Stepwise changes to a minibinder for a Clostridium LytR/AlgR family regulator

The target is a LytR/AlgR family response regulator transcription factor from Clostridium, possibly just one domain of it.

Target sequence: MGYNKFKFAICDDSKKDRKYLIKLIYEYLDQNNLYGEIDEFESGKDLLKSNFEQYSIIFLDIYMDNIDGIEVAKRLKNSGNNINIVFTTISDDFAAESYDVEALYYMIKPINNKKLFLLLDKFFYLYYSVRFITIKIGRMETYIALDDIIFVESSGKKSIIHTKKGIIESSTSFSKMNEMLSKPDFIKPIRYAIVSVREIVNIPTNVILMSDGTEIPISRNERSNMKKAFCDYKWKKMRELMAVK

Starting binder, 64 residues: SEKDLFLDPDYAIEKARDLAENSIDIEEAKRLIEMAIRILEFQNEDGELDEYIEEAKEILRSLD

Predicted complex (target, then binder):
């Protein structure tokens, strides 16, 4: 069963403009050995009726016959979490009104392939490479690679960061660590610990076994969330293996 | 604005080092570093980012 890690939506009532943007997006994906799927929508109403939360980016024309693209974007943002919108437009006349909609970018037609490719470069770079956080050791700030983190535990007002290279006591609070170590890559099985999903070896019964041999209990309220997160990670890993082409 | 396409150069270099040192998929790491380099080259006004770009290219070359 094939599945796509990235799905894009293009909402534009112009078939010519949709086909051009589709061509450019596939050109980019091919040049970068990436896989993606593109769904077309002729109207904002059809987009709003869809499962639009599945889309990594929604390219949305501002000037459509049935409904204003800015209004569509407002409805998408109100109905979904972390919706990434790129507006396309013949004119920037609506730029001021669209300021209240946090879009990734605004593209003036005809679409400039160099700028589209830079937008996609930034999107994929950030998606795949948000892998560092800043922590405090004493009064100094330092960077730590997310891929080095096995788990973090609370210790009073400080955090104890278990890494592949050793243990770090950080004056960054556990609450702040929880903000920086976000789903889906990090999950909190119990109130005092955040674990890296990629470093989970197994989840026997109600305990998480970490790659360093540490066992971390799972609170009753988090058991289904932990199983879901681990299952989602296994699917992500399987997709990566299958997308070798 | 054009700034919406920019990356923080310090962030880009630190991430490139992490990718080079810790990635299990070398071809993915190369691809990501190349993406960062293209962005930095786009935002490089008056050569201000020349040292960042050269460092990123050096990191990229180390991945073979």
């Amino acid at each position: 069963m094939g599945y796509n890690k990235f799905k894009f939506a293009i909402c534009d009532d112009s078939k010519k403009d949709r086909k051009y943007l589709i061509k450019l997006i596939y050109e980019y994906l091919d040049q970068n050995n990436l896989y993606g799927e593109i769904d077309e929508f002729e109207s904002g109403k059809d987009l709003l009726k869809s499962n639009f939360e599945q889309y990594s980016i929604i390219f949305l024309d501002i000037y459509m016959d049935n409904i204003d693209g800015i209004e569509v974007a407002k409805r998408l943002k109100n109905s979904g979490n972390n919706i990434n919108i790129v507006f396309t437009t013949i004119s920037d006349d609506f730029a001021a009104e669209s300021y209240d909609v946090e879009a990734l970018y605004y593209m003036i037609k005809p679409i400039n392939n160099k700028k589209l490719f830079l937008l996609l470069d930034k999107f994929f770079y950030l998606y795949y490479s948000v892998r560092f956080i800043t922590i405090k050791i004493g009064r100094m700030e330092t960077y730590i690679a997310l891929d080095d983190i096995i788990f973090v535990e609370s210790s009073g007002k400080k955090s104890i960061i278990h890494t592949k290279k050793g243990i770090i006591e950080s004056s960054t609070s556990f609450s702040k660590m929880n903000e920086m170590l976000s789903k889906p890559d990090f999950i909190k099985p119990i109130r005092y610990a955040i674990v890296s999903v990629r470093e989970i070896v197994n989840i026997p019964t109600n305990v998480i076994l970490m790659s360093d041999g540490t066992e971390i209990p799972i609170s009753r309220n988090e058991r289904s969330n932990m199983k879901k997160a681990f299952c989602d990670y296994k699917w992500k890993k399987m997709r990566e293996l299958m997308a070798v082409k | 604005s054009e700034k919406d396409l920019f990356l923080d150069p310090d962030y880009a270099i630190e991430k490139a080092r992490d990718l080079a040192e810790n990635s299990i998929d070398i071809e993915e790491a190369k691809r990501l570093i190349e993406m960062a380099i293209r962005i930095l080259e786009f935002q490089n006004e008056d050569g201000e980012l020349d040292e960042y770009i050269e460092e990123a290219k050096e990191i990229l070359r180390s991945l073979d």

All structures here are computer models of the binder with its target, and the binding outcomes are predictions drawn from them, with nothing measured.

Variant 1. The change is R38A, in the binder's second helix, where Arg38 donates a hydrogen bond to target Asn32 and forms a salt bridge with target Asp121. It is predicted to diminish binding sharply. The variant has no reliable placement on the target, so no new contacts can be read. A methyl group can replace neither polar interaction, which suggests that the arginine helps hold this helix in register. The starting design remains the parent sequence, the best so far and the basis for the next change.

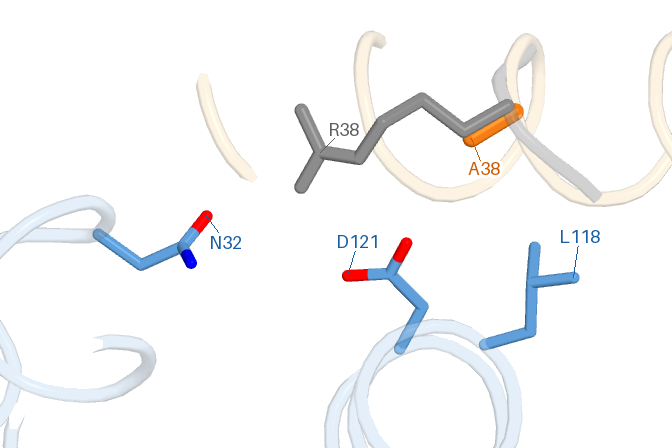
R38A is overlaid on the parent's pose near target Asn32, Leu118 and Asp121, with the old side chain gray, the new one orange and target residues blue. These views use one predicted model apiece and draw its polar contacts as dashes; a bond that most other predictions lack is treated as absent in the text.

Variant 2. D4F falls in the binder's N-terminal loop. Asp4 rests against target Tyr105 and makes a backbone hydrogen bond to target Lys122. The model predicts diminished binding. Phe4 still meets Tyr105, but the hydrogen bond is gone and the binder shifts. Binder Ala16 and Leu19 pick up target Tyr125 and binder Ile24 reaches target Ile133, while binder Leu32 leaves target Tyr128. The larger ring may unseat the loop at a cost that the added contacts do not repay. Asp4 stays.

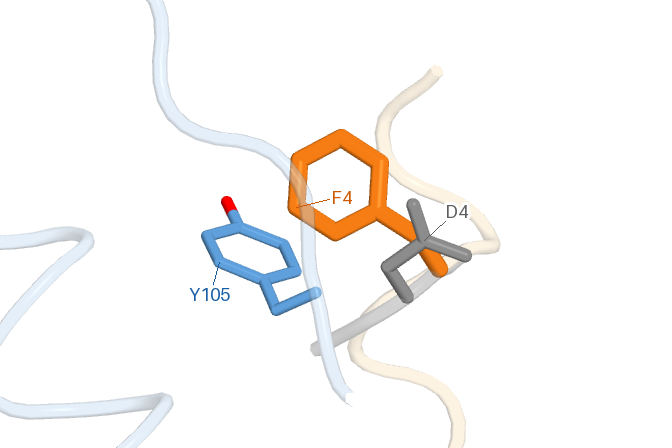
D4F is shown beside target Tyr105, with the old binder overlaid on the new pose.

Variant 3. Further along the loop, L7Y replaces a leucine that nestles against target Lys122, Tyr125 and Leu126. This is predicted to diminish binding greatly, and the model cannot settle on a bound arrangement. The site plausibly suits the shape of a branched aliphatic side chain, leaving too little room for a longer, rigid ring with a hydroxyl at its tip. The parent sequence keeps Leu7.

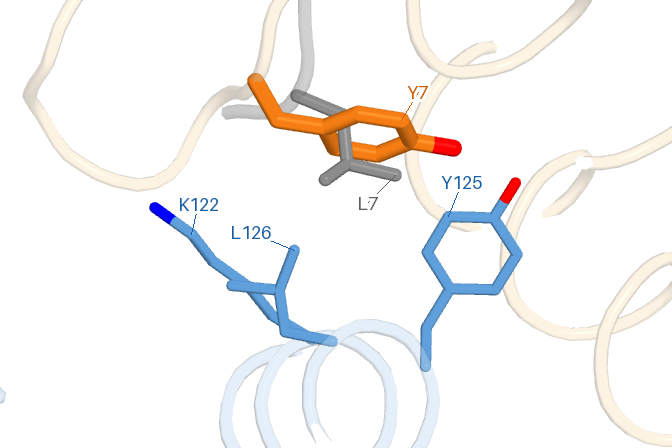
L7Y is overlaid on the parent's pose among target Lys122, Tyr125 and Leu126.

Variant 4. F6D alters a loop residue whose only notable contact is a backbone hydrogen bond to target Lys122. Binding is predicted to diminish. Asp6 retains that bond, although the binder moves on the target. The contacts do not explain the loss. Perhaps the aromatic ring supports the loop's shape in a way that a small, charged side chain cannot. The change is dropped.

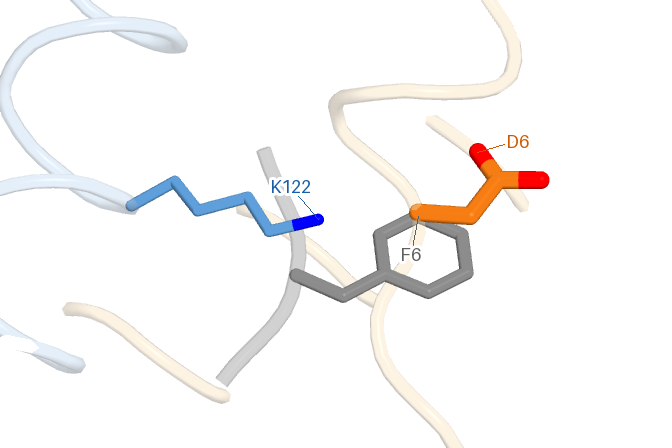
F6D is shown with target Lys122.

Variant 5. In the second helix, Met35 lies against target Asn32, Asp121 and Phe124, and M35N makes it shorter and polar. The change is predicted to diminish binding by a wide margin, with no dependable complex to inspect. Methionine is long and flexible enough to mold itself to both the phenyl ring and its polar neighbors. Asparagine probably leaves a gap there and buries an amide without good partners. Met35 is retained.

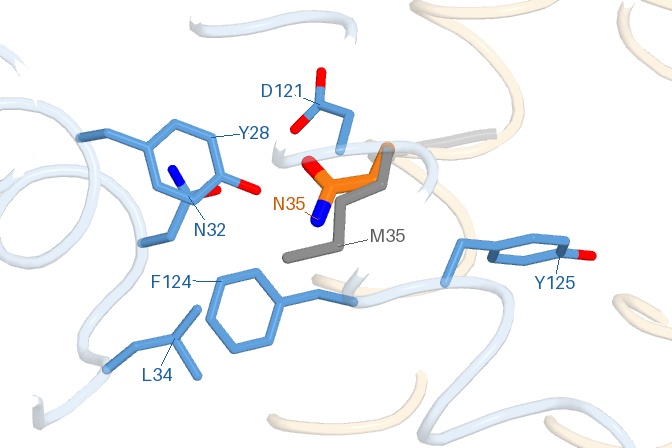
M35N is overlaid on the parent's pose with target Tyr28, Asn32, Leu34, Asp121, Phe124 and Tyr125.

Variant 6. A36E changes the next residue, whose methyl group sits against target Tyr125. The prediction is for severely diminished binding, and the binder's position becomes uncertain. Tyr125 is also contacted by binder Leu7, Tyr11, Ala12, Lys15 and Leu32, so its surroundings are crowded. Glutamate would likely add bulk there and force a charge away from water. Ala36 stays.

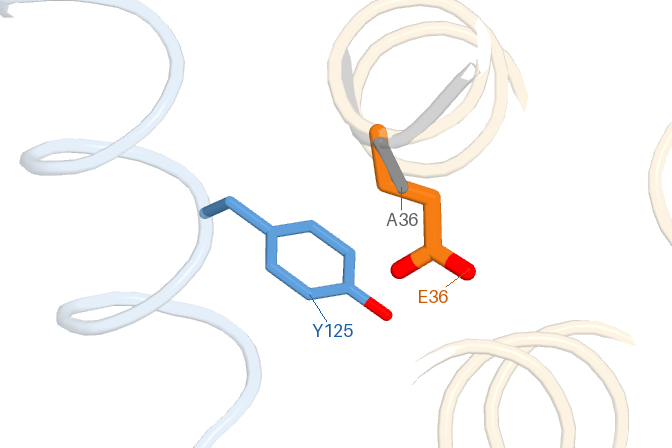
A36E is overlaid on the parent's pose next to target Tyr125.

Variant 7. E28M lies near the start of the second helix, where Glu28 only grazes target Tyr128. It is predicted to boost binding. The binder shifts, and Met28 now packs against Tyr128. A flexible thioether can lie along an aromatic ring without the cost of stripping water from a carboxylate, so the change probably extends the nonpolar interface, though the repositioning may contribute too. This variant becomes the parent sequence.

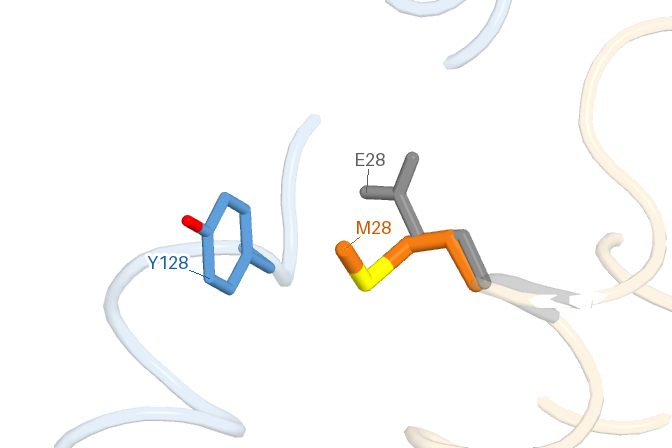
E28M is shown beside target Tyr128, with the old binder overlaid on the new pose.

Variant 8. R38W puts a large aromatic residue in place of the binder arginine that still bonds to target Asn32 and Asp121. Binding is predicted to diminish steeply, and no trustworthy pose emerges. Since tiny alanine and bulky tryptophan both fare badly, filling the space seems insufficient. What both lack is a positive charge with several hydrogen bond donors on a flexible arm. The parent sequence, with Met28, keeps Arg38.

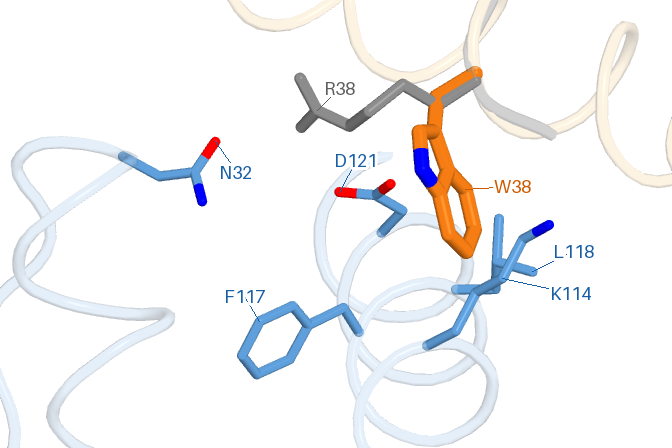
R38W is overlaid on the parent's pose with target Asn32, Lys114, Phe117, Leu118 and Asp121.

Variant 9. I24P sits in the loop between the binder's first two helices, where Ile24 makes only glancing contact with target Tyr143. The model predicts that it boosts binding. Pro24 itself just brushes target Val130, while binder Lys15 gains a hydrogen bond to the backbone of target Leu126. With so little direct contact, the benefit is probably indirect: proline restricts the backbone and may steady the loop, helping the first helix sit against the target. The parent sequence now carries Pro24 and Met28.

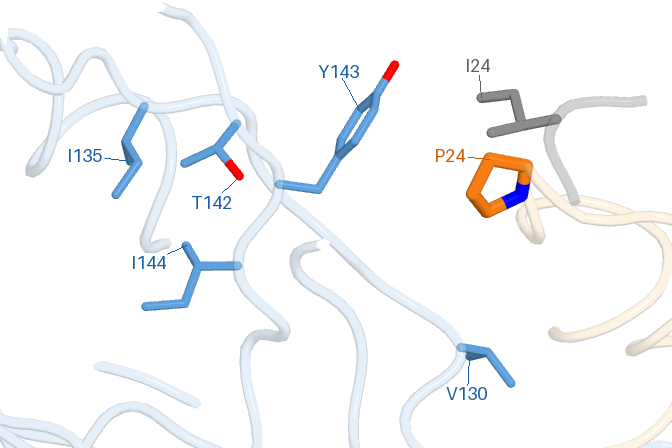
I24P is shown with target Val130, Ile135, Thr142, Tyr143 and Ile144.

Variant 10. I39F enlarges a second-helix residue that rests on target Asp121 and Lys122. A large drop is predicted in binding. Phe39 keeps both contacts and adds target Tyr125, but binder Lys15 loses its hydrogen bond to the Leu126 backbone. The ring may crowd Tyr125 and disturb how the first helix is seated, so an extra contact need not mean a better fit. Ile39 is kept.

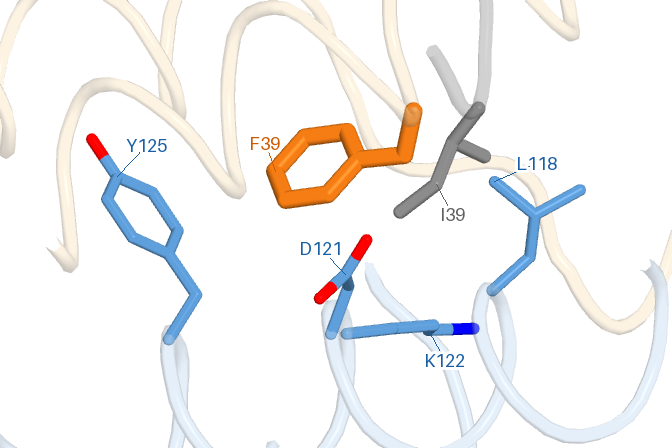
I39F is shown among target Leu118, Asp121, Lys122 and Tyr125.

Variant 11. L7P replaces the loop leucine, which in the current parent sequence lies against target Tyr125 and Leu126. The change is predicted to diminish binding. Pro7 touches target Ala243 instead. Binder Phe6 gains Tyr125 and binder Phe42 gains target Lys114, but binder Asp4 and Leu5 both lose target Tyr105, and Asp4 also gives up its hydrogen bond to target Lys122. Proline seems to redirect the loop and loosen its grip. Together with the tyrosine result, this suggests that leucine's particular shape matters here, and Leu7 stays.

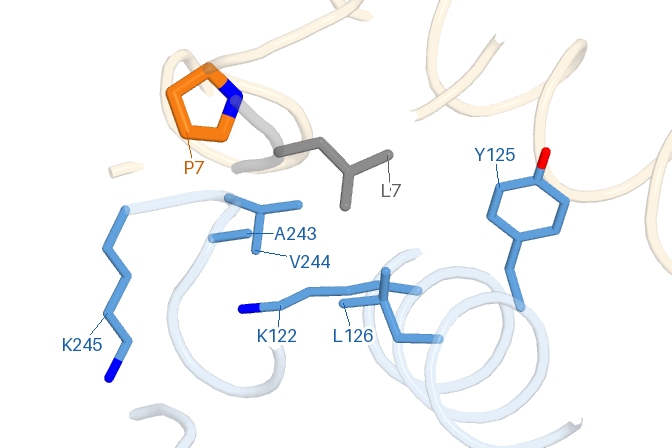
L7P is shown with target Lys122, Tyr125, Leu126, Ala243, Val244 and Lys245.

Variant 12. R31E reverses the charge of a second-helix residue that leans on target Asn32 and Asn33. Strongly diminished binding is predicted, and the model finds no convincing way to dock the variant. Both partners are neutral, so no broken salt bridge with the target accounts for this. A carboxylate may be unwelcome near the backbone carbonyls of this stretch, to which it cannot donate a hydrogen bond. The change is not carried forward.

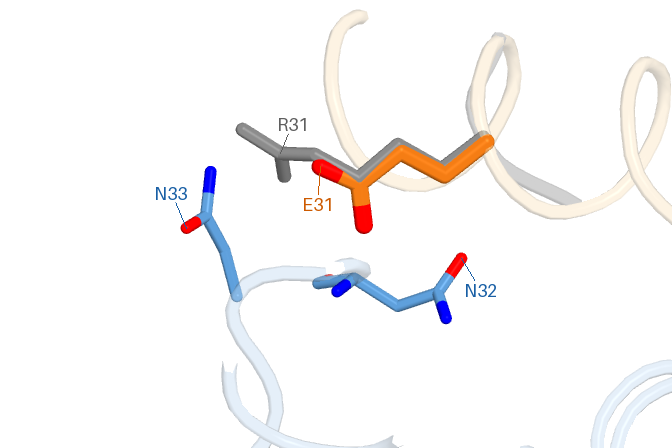
R31E is overlaid on the parent's pose beside target Asn32 and Asn33.

Variant 13. R31N swaps the same arginine, lying against target Asn32 and Asn33, for a short neutral amide. Predicted binding is essentially unchanged. Asn31 hydrogen bonds to the backbone of Asn32, while binder Tyr11 loses contact with target Glu240. Positive charge therefore appears dispensable here. Arginine and asparagine can both donate hydrogen bonds, which may be what separates them from glutamate. With no clear gain, the parent sequence keeps Arg31.

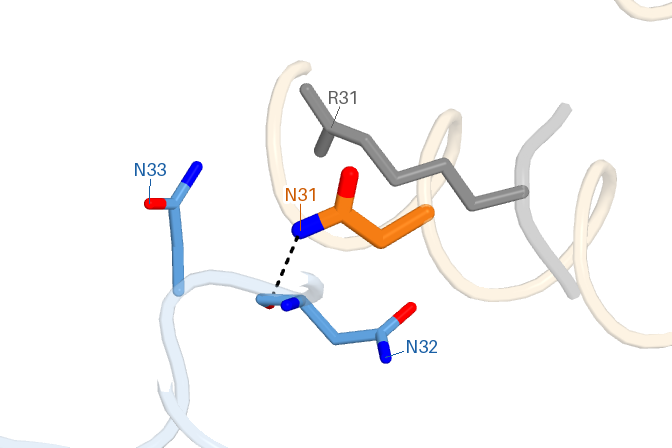
R31N is shown beside target Asn32 and Asn33.

Variant 14. F6Y adds a hydroxyl to the loop phenylalanine, whose backbone bonds to target Lys122. The change is predicted to leave binding about where it was. Tyr6 makes the same bond and finds no new partner. Either aromatic residue seems to serve where aspartate does less well, consistent with a role for the ring in shaping the loop. Phe6 remains.

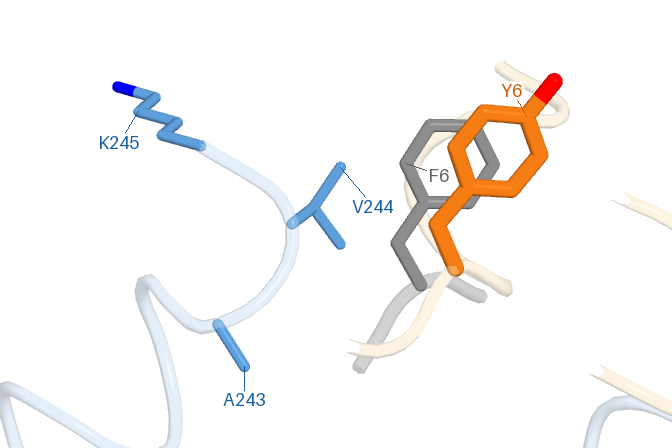
F6Y is shown near target Ala243, Val244 and Lys245.

Variant 15. K3D reverses a charge near the binder's N-terminus, where Lys3 has only marginal contact with target Lys245. Binding is predicted to hold roughly steady. Asp3 is just as loosely associated with Lys245 and forms no salt bridge. Opposite charges probably gain little when both are mobile and surrounded by water. Lys3 is retained.

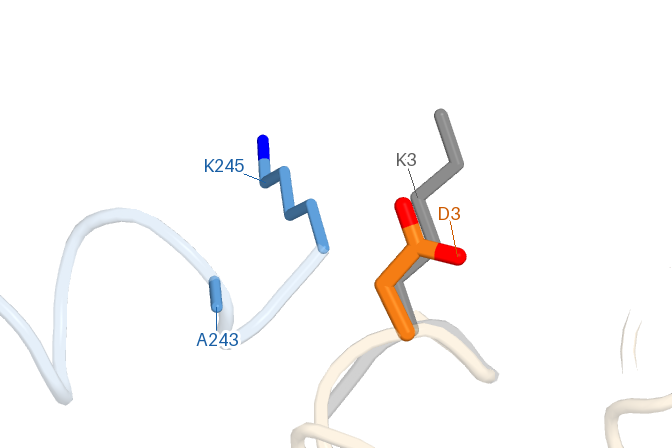
K3D is shown near target Ala243 and Lys245.

The best design overall is variant 9, which combines E28M and I24P. It is predicted to bind far better than the starting design, and its interface is modeled with confidence.

Final binder: SEKDLFLDPDYAIEKARDLAENSPDIEMAKRLIEMAIRILEFQNEDGELDEYIEEAKEILRSLD

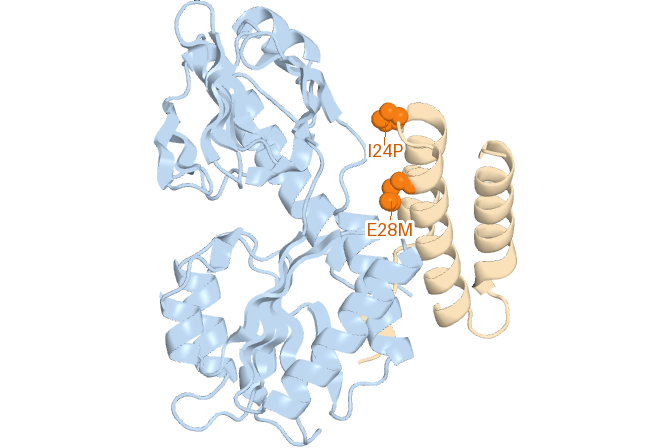
The whole final complex has the target in pale blue, the binder in pale orange and the side chains that differ from the start as orange spheres.

The predictions favor a binder that fits closely around target Tyr125 and the helix running from Lys115 to Tyr127. On the binder's second helix, they favor a small residue at 36 against Tyr125, a long nonpolar methionine at 35 against Phe124, a compact isoleucine at 39, and arginine at 38 to join target Asn32 and Asp121. Methionine at 28 extends this face onto target Leu34 and Tyr128. Position 31 accepts a hydrogen bond donor, charged or neutral, and proline is preferred to isoleucine in the connecting loop at 24.

In the binder's N-terminal loop, the models favor leucine at 7 against target Tyr125 and Leu126, aspartate at 4, and an aromatic residue at 6, with the backbones of 4 and 6 bonded to target Lys122. Position 3 tolerates either charge. Binder Glu2, Leu5, Tyr11, Ala12, Lys15, Ala16, Leu19, Leu32 and Phe42 also contribute contacts, but their preferences are untested. The predictions argue against aromatic bulk at 4, 7, 38 and 39, acidic residues at 6, 31 and 36, proline at 7, a short polar residue at 35, and giving up the arginine at 38.